How does a binder grip a surface that mixes oily side chains with polar and charged groups? It has to cover the former while leaving the latter a partner or access to water. The target here is a glutathione-specific gamma-glutamylcyclotransferase from Saccharospirillum, and the binder is a nanobody. All structures and outcomes are computed predictions about the interface, not measurements.

Target sequence: MWVFGYGSLIWNPEMAVVEDGAASLAHYRREMCIKATVHRGSPEQPGLVLGIRYQAGGCCEGHAFRLDQAQLQPSLHRLIERELVTDCYVPLWLPIDLSDGRSVSALTMVVNESHPQFVQPDLDDKVEMIRHAVGGRGSSRDYLLNIARHLSENDIRDAEIESLVVRLQSQRNHRHVFE

Starting nanobody: EVQLVESGGGLVQAGDSLRLSCTASGRISGKDAVAWFRQAPGKEREFVSVIVPFIGYIDYADSVRGRFSISADSAKNTVYLQMNSLKPEDTAVYYCAVTDNNSIRDLRKQTKDLHWGQGTQVTVSS

Residues are numbered sequentially along each chain, without an antibody numbering scheme. At the outset, the binder's CDR2 loop lies against target helix residues Q73, L76, H77 and I80 and the strand from P91 to W93, while CDR3 reaches target E81, L84 and V85. Every swap is made in the template, meaning the best design so far.

Problem: In CDR3, N101 has no steady contact and S103 rests on target V85. Do N101S and N103 in place of serine (S103N) leave predicted binding better or worse?

Solution: Better, and this mutant becomes the template. S101 grazes target I80 and L84, while N103 has no stable partner. Binder K31 and N102 gain hydrogen bonds to the backbone of target T86 and V85, respectively, though binder Y57 loses its bond to target H77. The benefit may therefore be indirect, through repositioned loops.

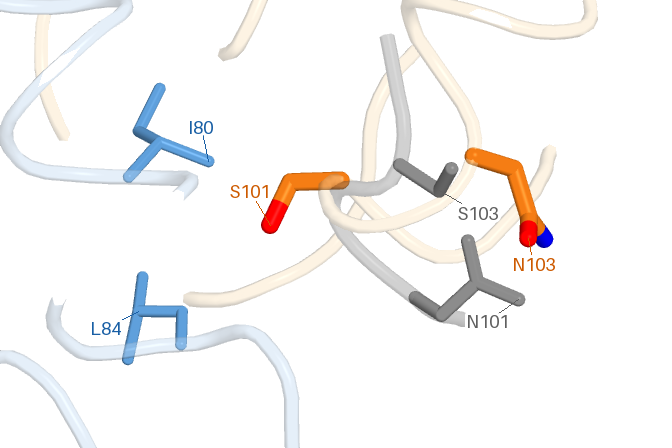
S103N and N101S near target I80 and L84, with the old binder laid onto the new pose; old side chains are gray, new ones orange and target residues blue. In every panel, a dashed line is a polar contact in that particular model; the text follows the consensus of the predictions, so the two can differ.

Problem: F54 in CDR2 lies on target P91, L92 and W93, with a backbone hydrogen bond to W93. N102 in CDR3 touches target V85 and bonds to its backbone. Are F54N and N102L good or bad for binding?

Solution: Good, by prediction, and both carry forward. N54 keeps the backbone bond and adds hydrogen bonds to target W93 and the P91 backbone, while L102 settles against target L84 and P91. Binder Y57 regains its bond to target H77 and N103 meets target V85, but K31 loses its main contacts. An amide plausibly suits the exposed strand, and leucine the oily patch, though neither swap is tested alone.

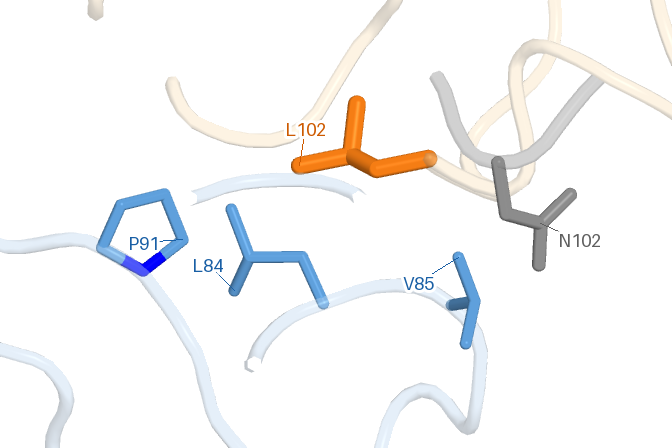
N102L with target L84, V85 and P91.

Problem: K31 in CDR1 only brushes target V90, P91 and N112, and N54 hydrogen-bonds to target P91 and W93. How would you characterise the effect of K31R with N54V?

Solution: Neutral: predicted binding is about the same, and the template stays. R31 forms a salt bridge with target D87, touches V90 and bonds to the backbone of L84 and Y89. V54 rests on target P91 and keeps only its backbone bond to W93, while binder L102 leaves P91. Gains and losses may cancel.

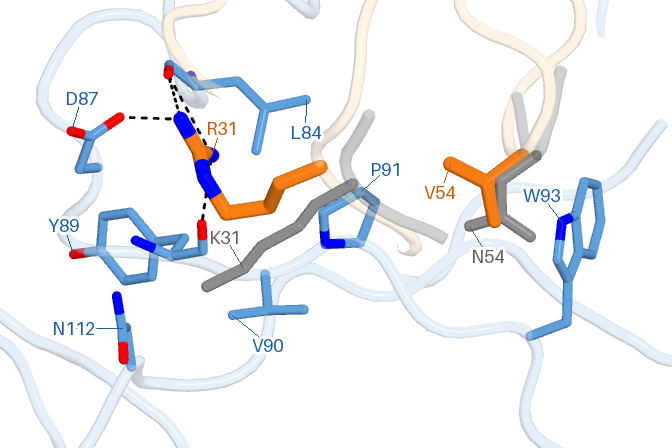
K31R and N54V with target L84, D87, Y89, V90, P91, W93 and N112.

Problem: G30 in CDR1 skims target P91, and the backbone of G56 in CDR2 bonds to target Q73. Do G30P and G56D favour or disfavour binding?

Solution: They strongly disfavour it in the model and are dropped. P30 makes no steady contact, and D56 keeps the backbone bond. These contacts hardly explain so large a loss. Glycine can adopt backbone angles that other residues resist, so either loop might be strained.

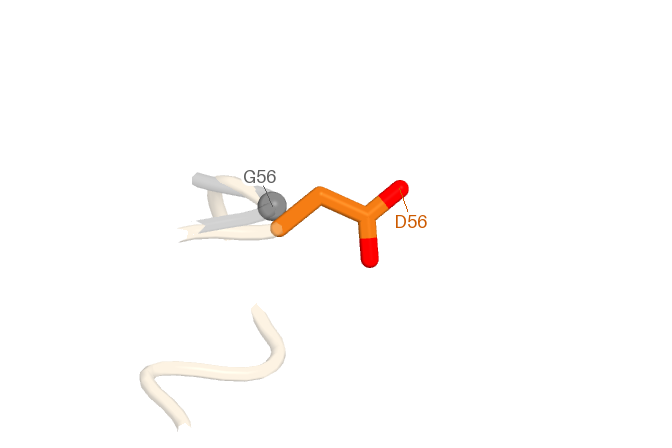
G56D, with no target residue close enough to be drawn.

Problem: S101 in CDR3 now lightly touches target D87. Is predicted binding better or worse with S101T?

Solution: Worse, so serine stays. T101 touches target D87 just as lightly, and the contacts offer no explanation. Perhaps the branched side chain fits the loop less comfortably.

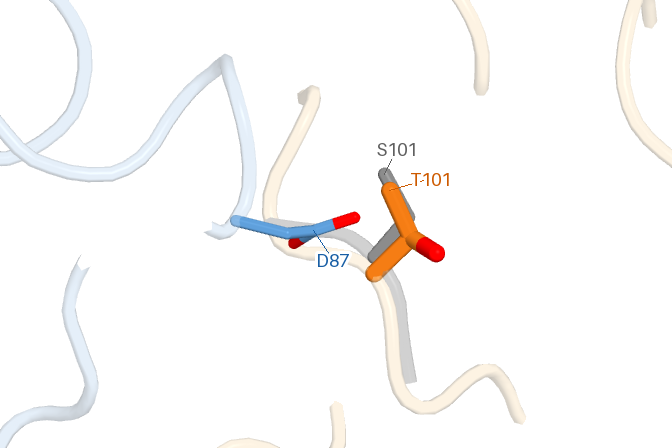
S101T beside target D87.

Problem: In CDR2, Y57 covers target L76, H77 and I80 and hydrogen-bonds to H77, while the backbone of I58 bonds to target Q73. Good or bad for binding: Y57H with I58Y?

Solution: Bad, the prediction says, and neither is kept. H57 covers the same residues but bonds to target Q73 instead of H77. Y58 keeps the backbone bond and leans on Q73, and binder L102 loses target P91. A smaller, more polar ring at 57 may suit this oily helix face less well, though Y58 could share the blame.

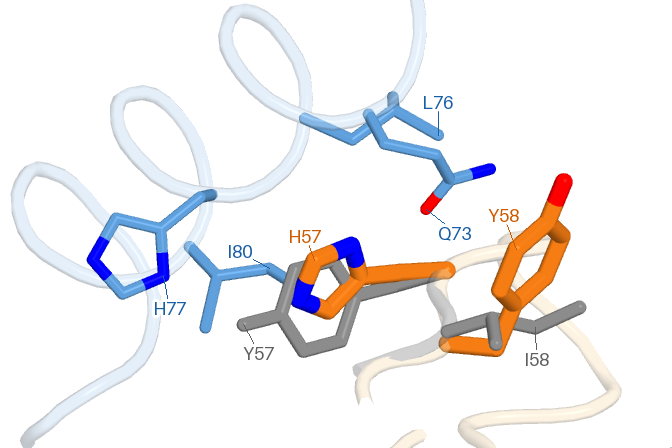
Y57H and I58Y with target Q73, L76, H77 and I80.

Problem: K31 sits at the fringe of target V90, P91 and N112, and S101 at the fringe of target D87. What is the effect of K31S with S101E?

Solution: Unfavourable: modelled binding suffers, and the template is unchanged. S31 still grazes target V90 and P91, E101 finds no lasting partner, and binder L102 slips off P91. Removing a positive charge and adding a negative one near the acidic target D87 is a plausible cause.

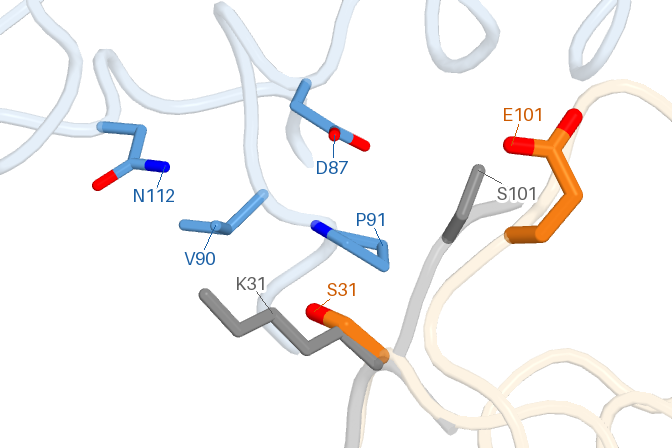
K31S and S101E with target D87, V90, P91 and N112.

Problem: I55 in CDR2 nestles among target L76, P91 and L107. Does I55Y favour or disfavour binding?

Solution: It heavily disfavours predicted binding and is discarded. The mutant cannot be placed on the target with confidence, so its contacts are unknown. The hydrophobic hollow between helix and strands probably has room for isoleucine but not for a long ring tipped with a hydroxyl.

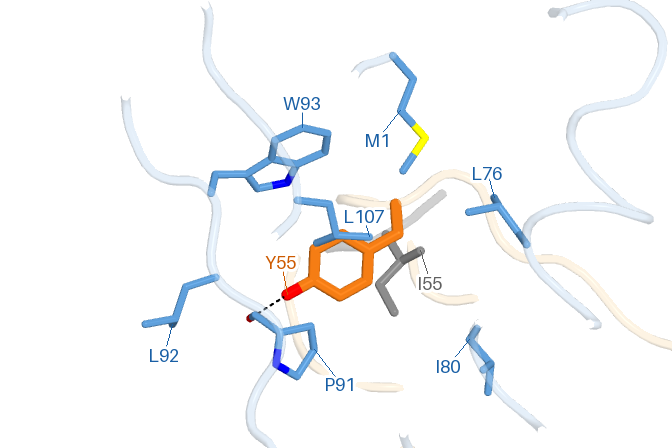
I55Y with target M1, L76, I80, P91, L92, W93 and L107.

Problem: I58 bonds through its backbone to target Q73, and R105 in CDR3 forms a salt bridge with target E81. Do I58P and R105M leave the binder better or worse off?

Solution: Far worse in the prediction, with no reliable binding position, so the template stands. Proline lacks a backbone NH and restricts the chain's shape, which could upset the bond to target Q73. Methionine cannot form a salt bridge. Either or both may be responsible.

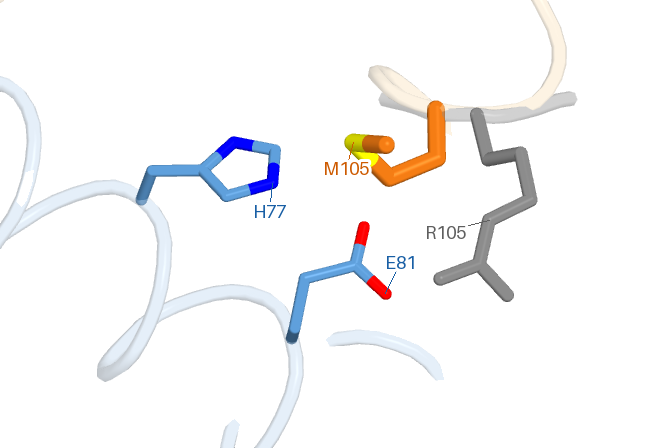
R105M near target H77 and E81, with the mutant laid onto the template's pose.

Problem: I104 in CDR3 only just reaches target I80. Is I104L good or bad for binding?

Solution: Good, as computed, and this is the new template. L104 presses against target H77 and I80. Binder K31 gains a salt bridge with target D87, although L102 gives up target P91. Leucine is the same size as isoleucine but branches farther from the backbone, which likely brings its bulk closer to the helix.

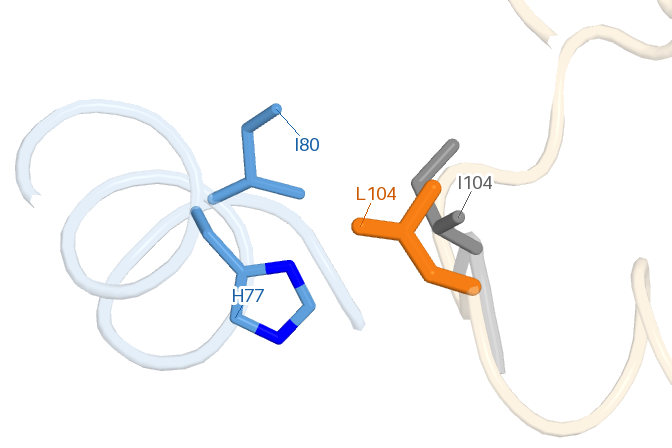
I104L with target H77 and I80.

Problem: K31 now pairs with target D87 and rests on P91. Y57 lies on target L76, H77 and I80, bonding to H77. What effect do K31R and Y57F have?

Solution: A neutral one: expected binding is essentially unaltered, and neither is adopted. R31 trades the salt bridge for hydrogen bonds to the backbone of target L84, T86 and Y89, while lying against D87 and P91. F57 covers the same helix residues without the hydrogen bond. Keeping the positive charge and the ring may be enough.

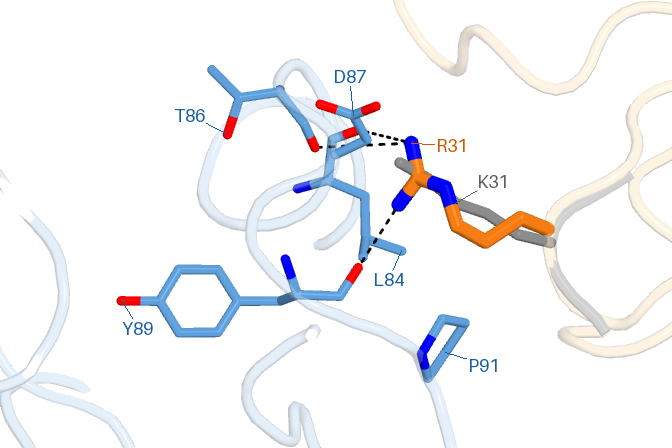
K31R with target L84, T86, D87, Y89 and P91.

Problem: I58 meets the target through its backbone bond to Q73. Does I58R favour or disfavour binding?

Solution: It does neither in the model, so isoleucine remains. R58 makes the same bond and adds nothing. A contact made by the backbone can evidently survive a very different side chain.

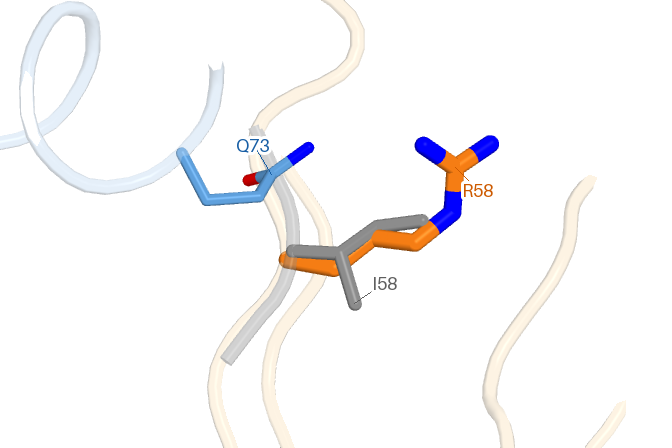
I58R beside target Q73.

Problem: K31 holds target D87 and P91, while Y57 bonds to target H77 and covers it along with L76 and I80. Is binding better or worse with K31Y and Y57D?

Solution: It is predicted to be much worse, and both are dropped. No dependable pose emerges. Tyrosine at 31 removes the charge facing target D87, and aspartate at 57 would put a short, charged group against oily side chains. Their shares of the loss cannot be separated.

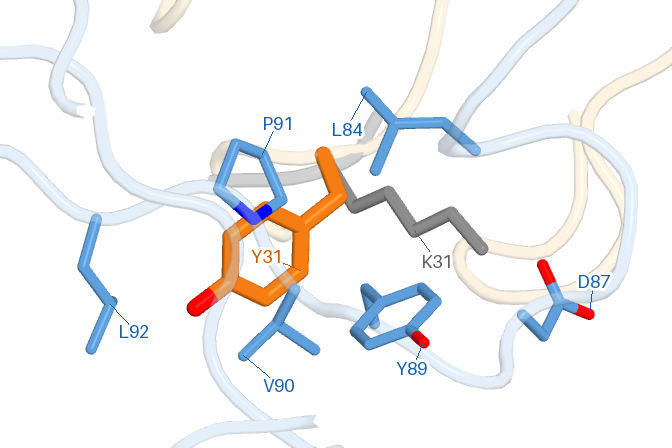
K31Y near target L84, D87, Y89, V90, P91 and L92, with the mutant laid onto the template's pose.

Problem: Y57 lies on target L76, H77 and I80 with its bond to H77, and T99 in CDR3 has no regular target contact. Good or bad for binding: Y57F with T99S?

Solution: Neither, by prediction, and the template is retained. F57 keeps the packing and loses the hydrogen bond, while S99 also stays clear of the target. Again the ring seems to matter more than its hydroxyl.

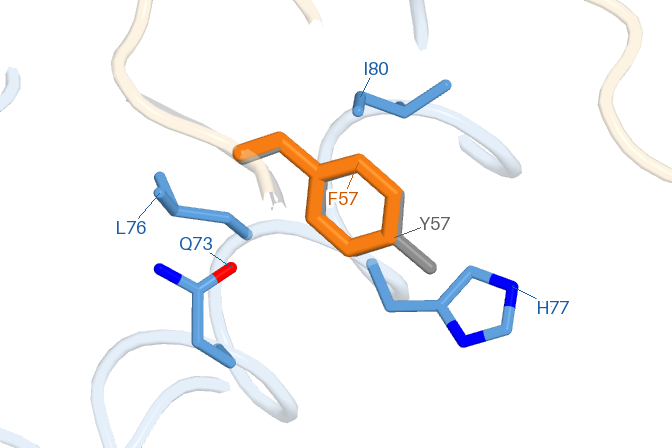
Y57F with target Q73, L76, H77 and I80.

Problem: G56 bonds through its backbone to target Q73. How would you characterise the effect of G56L?

Solution: Unfavourable: computed binding weakens, so glycine stays. L56 preserves the bond, but its neighbour I55 loses contact with target L76. A side chain here may distort CDR2, which would also fit the loss seen in the mutant carrying G56D.

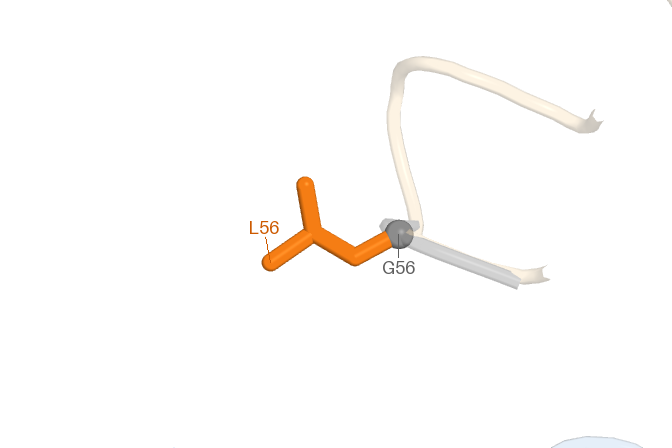
G56L, with no target residue near enough to be drawn.

The best design overall carries F54N, N101S, N102L, S103N and I104L. Its interface is modelled with confidence, and it is predicted to bind far better than the starting nanobody.

Final sequence: EVQLVESGGGLVQAGDSLRLSCTASGRISGKDAVAWFRQAPGKEREFVSVIVPNIGYIDYADSVRGRFSISADSAKNTVYLQMNSLKPEDTAVYYCAVTDSLNLRDLRKQTKDLHWGQGTQVTVSS

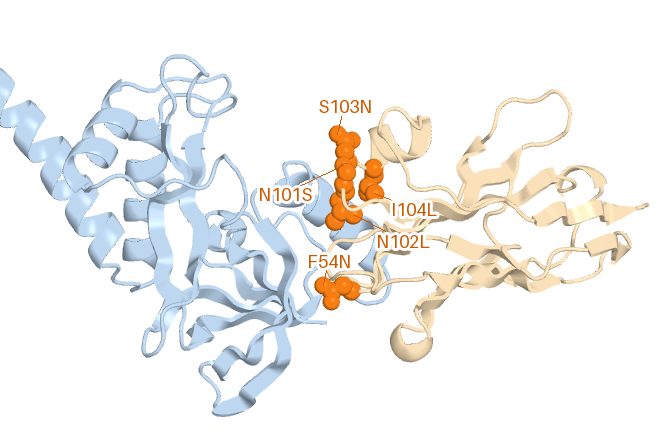
The whole final complex, with the target pale blue, the binder pale orange and side chains that differ from the start as orange spheres.

What does this target want from a binder? The predictions favour a hydrophobic core, with isoleucine at binder position 55 against target L76, P91 and L107, and tyrosine or phenylalanine at 57 across target L76, H77 and I80. Leucine at 104 extends the cover on that helix. Leucine at 102 meets target L84 and asparagine at 103 meets V85, although each arrives alongside another swap.

Around this core, the predictions favour backbone hydrogen bonds from binder 54 to target W93 and from binder 56 and 58 to target Q73. Asparagine at 54 adds a bond to the target P91 backbone, glycine suits 56, and 58 accepts isoleucine or arginine. Lysine or arginine fits at 31, near target D87, and serine is preferred at 101.

They argue against tyrosine at 55, leucine at 56 and threonine at 101. On the weaker evidence of paired swaps, they also discourage proline at 30 or 58, acidic residues at 56, 57 or 101, histidine at 57 with tyrosine at 58, and removing the positive charge at 31 or 105.